Scientist: The target is the molecular chaperone DnaJ from Rhodocyclales: MSAQADTLERATCDECGDDFTRTAGEDWKRLCLPCWKASPAAKKSAPDRLAQLTAELAEARAEAARLRLRVLALELADAPPAIPPDMLRRLVRLCHPDRHGQSEAANQATAWLLAQRNRMENRE

The starting design is a 74-residue minibinder: SKKEEKERESFINFIRSFFKLLREIAKKHKKPFLEKLAKEMENILVEKMKKGEASIGSGLYIMLKTFEVIEENL

In silico complex, binder last:
């Protein structure tokens, strides 16, 4: 985090007496970071800050995941290989309706996957 | 061939069911960013299949990876 600061100044913590650095003009900052974190004011604001940081992390993870999947799709633009049998087994496990409250989407996806597996087991 | 067209359309229907499941999972966990991701990947794969730019095997691989990404971020 950066405050747009022209200068930095030293200040003395009101709680512990240690020196700390603040931006010139921030006279309202009277505590060093450790003492501020322990203060009643910080404890009252901590849940709001945690929620904000959690949301920011989730957004960053979503963007990273989206970019990784787009790269993966571009890398598979070429003609692809035959379906590995292990892949169908893994997908059946992931989609199985027992895991998803018998969702109709899970039923439909699993039915298609099992039909493909049965075709491969008949060696056709 | 007509068999290949029928198989492609069946797979496209599977893609839609699969990503609908992923959106249901994301919605259950209150993750709108994952719900949007699942919709974006569905659209990409359906368009690639319609253009003949992906095979069933490559589509399944991307679908598996998308599912894994969504599960890891719930």
């Amino acid at each position: 985090m950066s405050a747009q600061a022209d200068t930095l100044e030293r200040a003395t913590c009101d709680e512990c007496g240690d020196d700390f650095t603040r931006t010139a003009g921030e006279d309202w900052k009277r505590l060093c970071l450790p003492c501020w974190k322990a203060s009643p004011a910080a404890k009252k604001s901590a849940p709001d800050r945690l929620a904000q940081l959690t949301a920011e992390l989730a957004e960053a993870r979503a963007e990273a995941a989206r970019l990784r999947l787009r790269v993966l799709a571009l890398e598979l633009a070429d003609a692809p290989p035959a379906i590995p049998p292990d892949m169908l087994r893994r997908l059946v496990r992931l989609c199985h309706p027992d895991r998803h409250g018998q969702s109709e989407a899970a039923n439909q996806a699993t039915a298609w996957l099992l039909a493909q597996r049965n075709r491969m087991e008949n060696r056709e | 061939s007509k068999k290949e067209e029928k198989e492609r359309e069946s797979f496209i229907n599977f893609i839609r069911s699969f990503f609908k499941l992923l959106r249901e999972i994301a919605k259950k966990h209150k993750k709108p960013f994952l719900e949007k991701l699942a919709k974006e990947m569905e659209n990409i794969l359906v368009e690639k299949m319609k253009k003949g730019e992906a095979s069933i095997g490559s589509g399944l691989y991307i679908m598996l990876k998308t599912f894994e990404v969504i599960e890891e971020n719930l």

Where does it sit?

Colleague: Binder helix 1 lies against the target's L91, C95, H100, A109 and W112. Helix 2 meets the target helix around L69, while helix 3 reaches from the target's L72 and L76 across to M87, R90 and L94. The structures and binding outcomes here are all computed, and none has been measured.

Scientist: The first step is N73->E in helix 3, where the asparagine only grazes the target's R61. Is it predicted to strengthen or weaken binding?

Colleague: Neither; predicted binding stays about the same. The glutamate forms a salt bridge with R61, while binder L64 loses contact with target R90. The new charge pair may gain little over interacting with water. The starting design remains the parent, the best so far, on which each step builds.

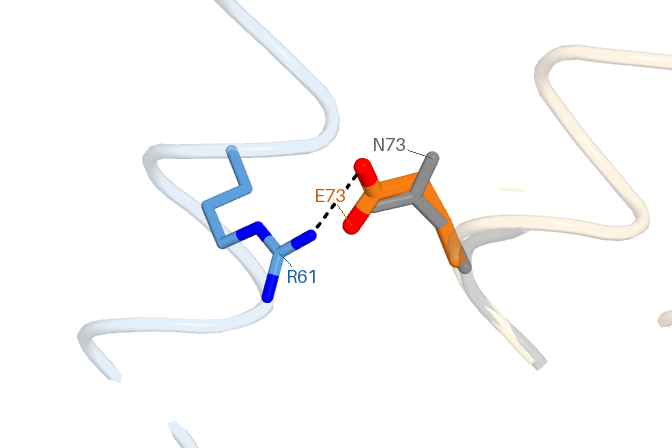
N73->E beside target R61, with the old side chain gray, the new one orange and target residues blue. Each close-up shows one of several predicted models, with close polar atoms joined by dashes; the description keeps to bonds found in a majority of the models.

Scientist: Loop residue S55 brushes the target's P81, and L60 in helix 3 rests on its I83, M87 and L91. Does S55->T with L60->I favour binding or disfavour it?

Colleague: Neither, it seems from the prediction, so the parent stays. Threonine rests on P81 and hydrogen-bonds to the target backbone at P80, without evident benefit overall. Isoleucine keeps leucine's partners, as suits a similar hydrophobic side chain.

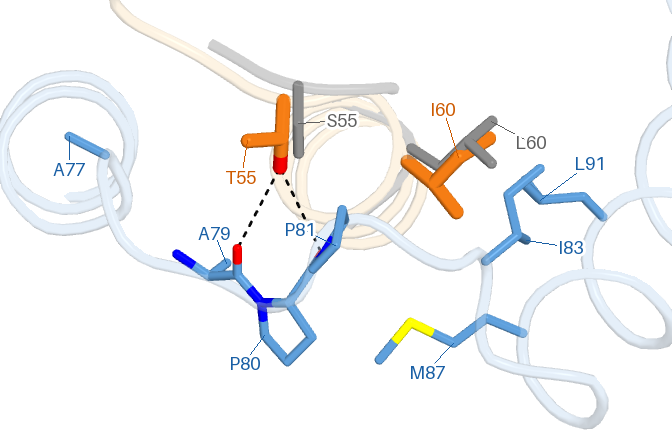
S55->T and L60->I with target P80, P81, I83, M87 and L91.

Scientist: S10 in helix 1 hydrogen-bonds to target W112, and F67 in helix 3 lies against target L94. What is your best estimate for S10->F with F67->I?

Colleague: It weakens binding greatly, by this estimate, and is dropped. The binder cannot be placed reliably, so there are no new contacts to interpret. Losing the serine's hydrogen bond or the ring against L94 could each matter.

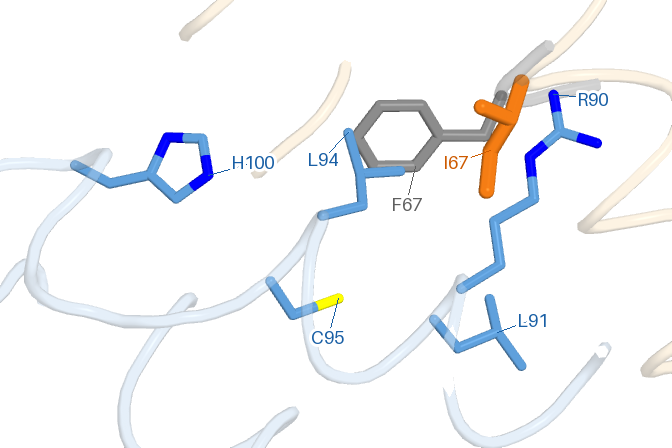
F67->I near target L91, L94 and C95.

Scientist: F18 in helix 1 touches the target's L91 and C95. Is binding preserved with F18->Y?

Colleague: Yes, essentially preserved in the prediction. Tyrosine meets the same residues, suggesting that the ring does the work and the hydroxyl is tolerated. The parent keeps F18.

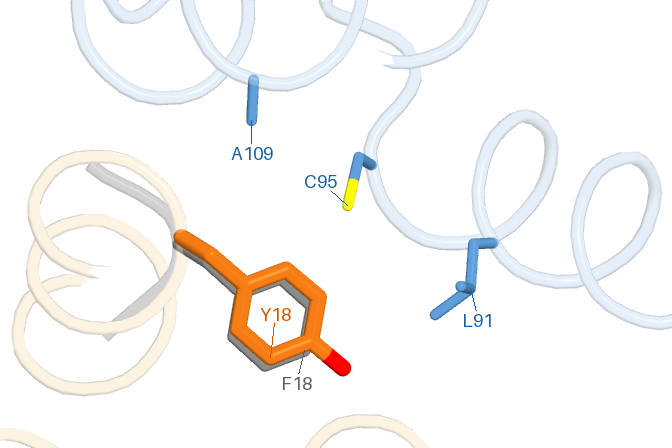
F18->Y with target L91, C95 and A109.

Scientist: L21 in helix 1 nestles among target C95, H100 and A106, and M41 in helix 2 meets target L69. Is L21->Y with M41->A predicted to strengthen or weaken binding?

Colleague: Predicted to weaken it, so neither is kept. Tyrosine adds contacts with target S103 and A105 and a hydrogen bond to the L94 backbone, but alanine hardly reaches L69. Binder V69 also loses target L69, and binder I25 loses H100. The lost packing may outweigh the gains, though either replacement could be responsible.

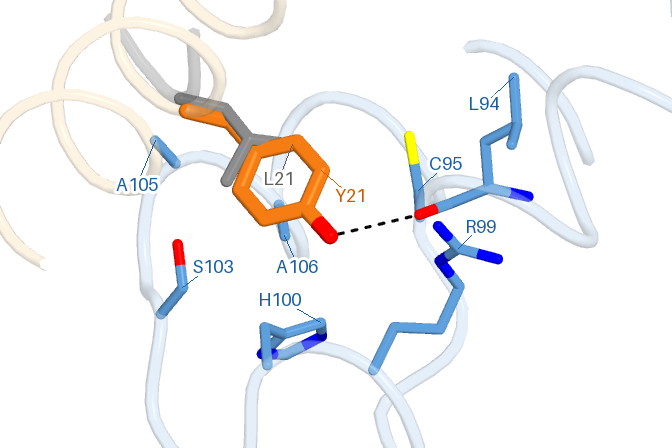
L21->Y among target L94, C95, H100, S103, A105 and A106.

Scientist: E7 in helix 1 forms a salt bridge with target R119. Does E7->A favour binding or disfavour it?

Colleague: Neither, the prediction suggests. Alanine makes no lasting contact, so that bridge seems dispensable. The parent is unchanged.

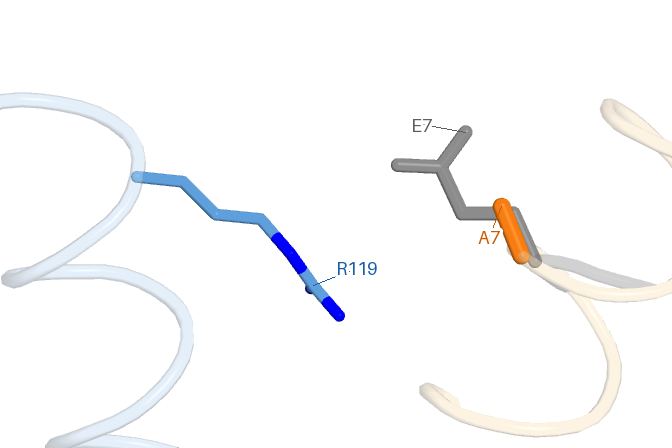
E7->A beside target R119.

Scientist: Now E7->W replaces that same glutamate, together with F14->V in helix 1, where the ring touches target A109, W112 and L113. Would you estimate that binding strengthens, weakens or holds?

Colleague: It weakens sharply, by this estimate, and the parent stays. No dependable bound arrangement emerges. Since the E7 bridge appears dispensable, I suspect the loss of F14's broad hydrophobic surface, but the bulky tryptophan could also interfere.

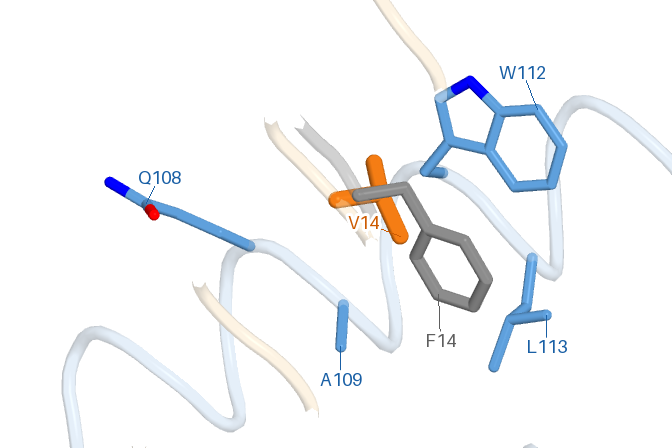
F14->V with target A109, W112 and L113.

Scientist: L45 in helix 2 has no stable contact with the target, and L64 in helix 3 leans on its R90 and L91. Is binding preserved with L45->F and L64->A?

Colleague: Preserved and improved, as predicted, and this becomes the parent. Phenylalanine reaches target L76, while alanine sits against target M87 and L91. Binder M41 and I44 gain target A73, and binder A54 gains L76. A larger side chain on one helix and a smaller one on the other may let the binder settle more snugly, but neither earns the credit alone.

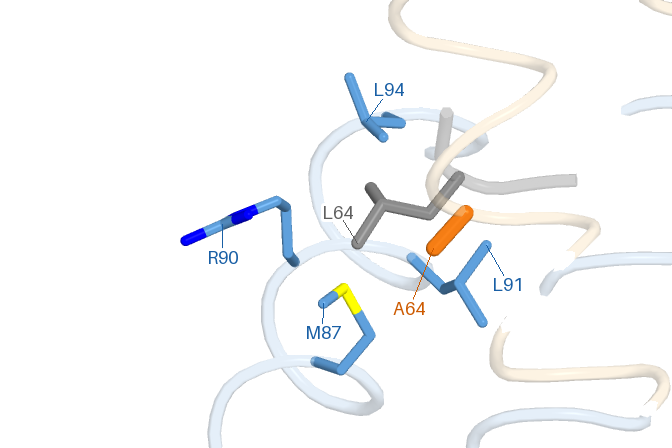
L64->A with target M87, R90, L91 and L94.

Scientist: In this parent, K48 in helix 2 lies against target L76. Is K48->R predicted to strengthen or weaken binding?

Colleague: Neither; predicted binding is about level, and K48 stays. Arginine keeps L76 and hydrogen-bonds to the target backbone at A73, perhaps merely replacing a bond to water.

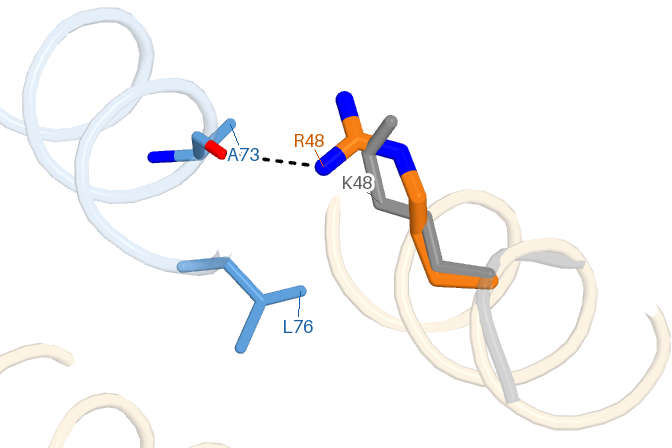
K48->R beside target A73 and L76.

Scientist: F11 in helix 1 rests on target W112. Does F11->K favour binding or disfavour it?

Colleague: Disfavours it, in the prediction, so F11 stays. Lysine scarcely meets W112. Binder I56 picks up that tryptophan and binder S58 gains hydrogen bonds to the target backbone, but these apparently cannot replace the packing of one aromatic ring on another.

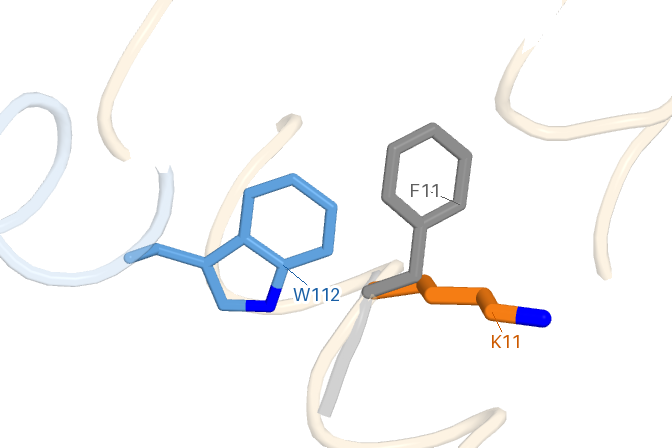
F11->K beside target W112.

Scientist: Binder F45 touches target L76, and G57 in helix 3 skims the target loop from P80 to I83. What is your estimate for F45->L with G57->P?

Colleague: Weaker binding, by this estimate, so the parent stands. Proline meets target A82 and I83, but leucine loses L76, and the contacts that binder M41, I44 and A54 gained alongside F45 disappear. That suggests F45 supports this patch, although proline's rigid backbone may also cost something.

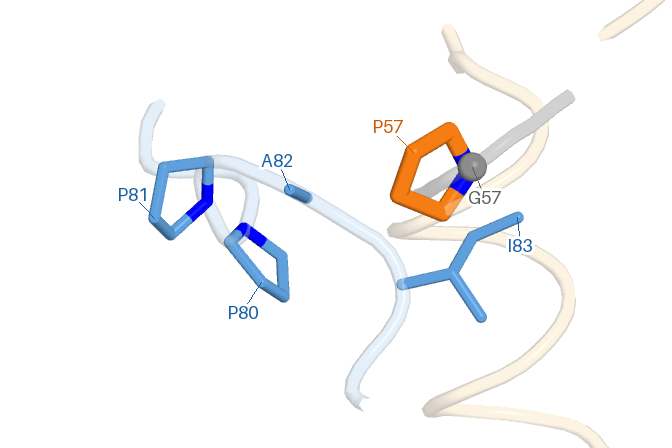
G57->P beside target P80, P81, A82 and I83.

Scientist: Take binder S10, bonded to target W112, and G57 beside that loop again. Is binding preserved with S10->E and G57->E?

Colleague: No, predicted binding is reduced, and both are dropped. E10 loses the hydrogen bond to W112. E57 touches target I83, but binder S58 loses its backbone hydrogen bond with target P80. Possibly a side chain at 57 crowds the loop, though either lost bond could contribute.

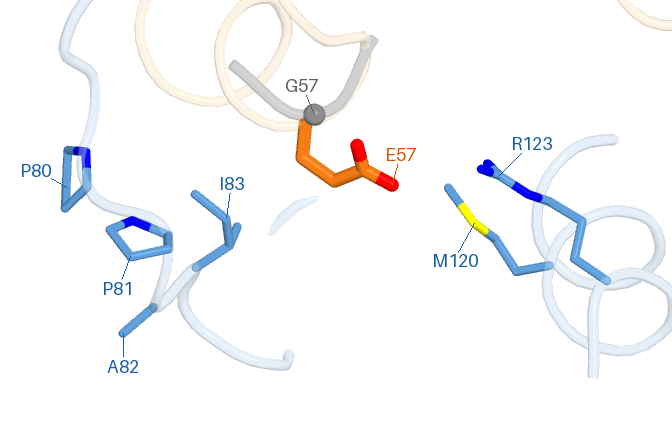
G57->E with target P80 to I83, M120 and R123.

Scientist: S17 in helix 1 hydrogen-bonds to target Q108 and touches A109. Does S17->A favour binding or disfavour it?

Colleague: Neither, as modelled. Alanine keeps A109 and gives up the hydrogen bond, so a small side chain seems enough here. The parent retains serine.

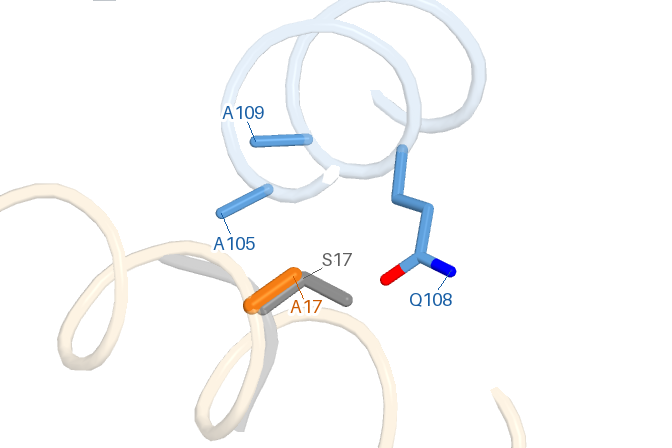
S17->A with target A105, Q108 and A109.

Scientist: Binder M41 now spans target L69 and A73, and K65 in helix 3 lies along target L72. Would you expect M41->I with K65->W to strengthen, weaken or preserve binding?

Colleague: Weaken it, by this estimate, so the parent stays. Tryptophan adds target R68, but isoleucine keeps only L69. Binder L37, I44 and K48 lose target L69, A73 and L76, respectively. Helix 2 seems to sit less well, whether from isoleucine's shorter, branched shape or tryptophan's bulk.

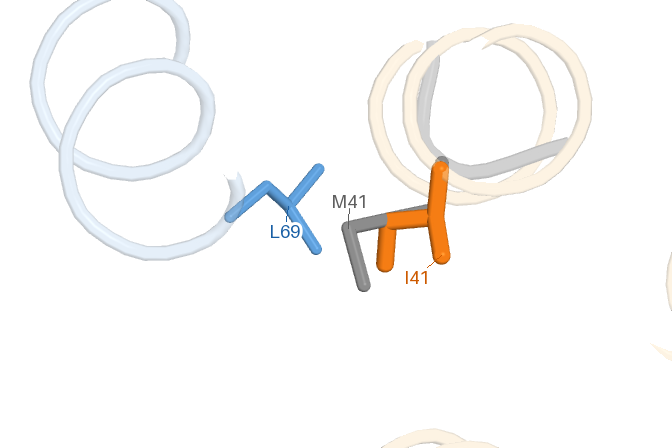
M41->I beside target L69, with the old binder laid onto the new pose.

Scientist: I62 in helix 3 sits among target L72, E75, L76 and A79. Is binding preserved when I62->H accompanies S10->Y, at the serine bonded to target W112?

Colleague: No, it is predicted to fall, and neither is kept. Tyrosine only brushes W112, and histidine loses A79. Target P80 also loses its backbone bond with binder S58 and its contact with binder Y61. A polar ring may suit this leucine-lined patch poorly, but its effect cannot be separated from the loss of S10.

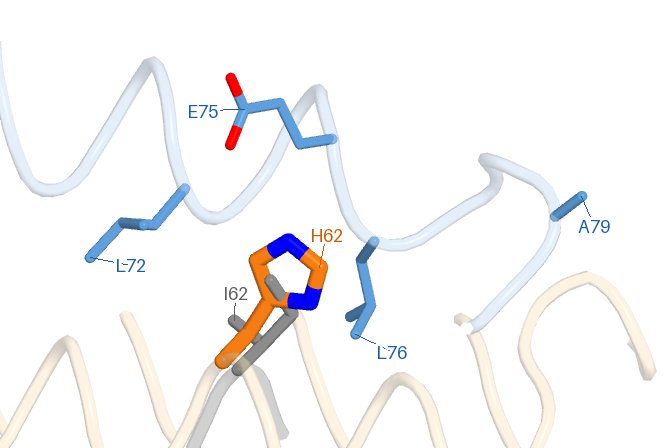
I62->H among target L72, E75, L76 and A79.

Scientist: E68 in helix 3 forms a salt bridge with target R90. Is E68->I predicted to strengthen or weaken binding?

Colleague: Predicted to strengthen it, and it joins the parent. Isoleucine lies against R90, and binder S58 gains hydrogen bonds to the target backbone at A79 and P80. Arginine has a hydrocarbon stem beneath its charged tip, and covering it may be worth more than a salt bridge competing with water.

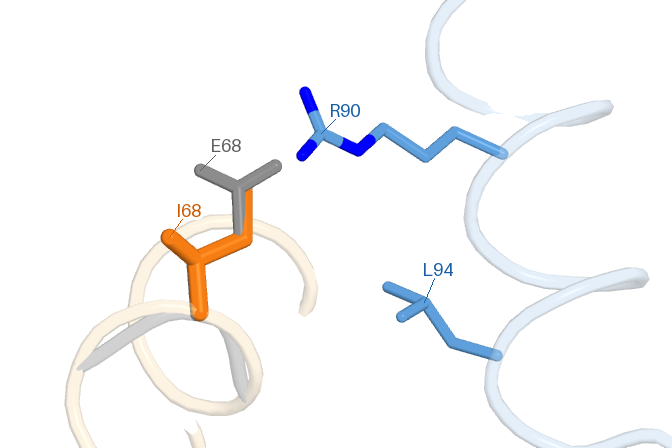
E68->I beside target R90 and L94.

Scientist: Which design is best overall?

Colleague: The one carrying L45->F, L64->A and E68->I, which is predicted to bind far better than the start: SKKEEKERESFINFIRSFFKLLREIAKKHKKPFLEKLAKEMENIFVEKMKKGEASIGSGLYIMAKTFIVIEENL

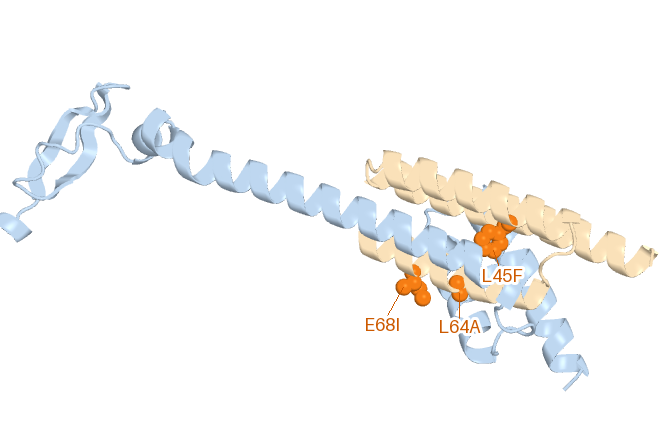
The whole final complex, with the target pale blue, the binder pale orange and side chains that differ from the start as orange spheres.

Scientist: So what does this target want from a binder?

Colleague: The predictions favour closely fitted hydrophobic surfaces. On helix 1, that means aromatic F11 and F14 against target W112, with phenylalanine or tyrosine at 18. On helix 2, M41 and F45 cover target L69, A73 and L76. On helix 3, they favour aliphatic side chains at 60 and 62, a small residue at 64 in combination with F45, and isoleucine at 68 against target R90.

They disfavour lysine at binder position 11. Replacing S10 or G57, shrinking F14 or shortening M41 also looks risky, though that evidence comes only from paired replacements. Adding a salt bridge or hydrogen bond at binder positions 73 or 48, or removing one at 7 or 17, makes little difference to predicted binding, so nonpolar fit deserves attention first.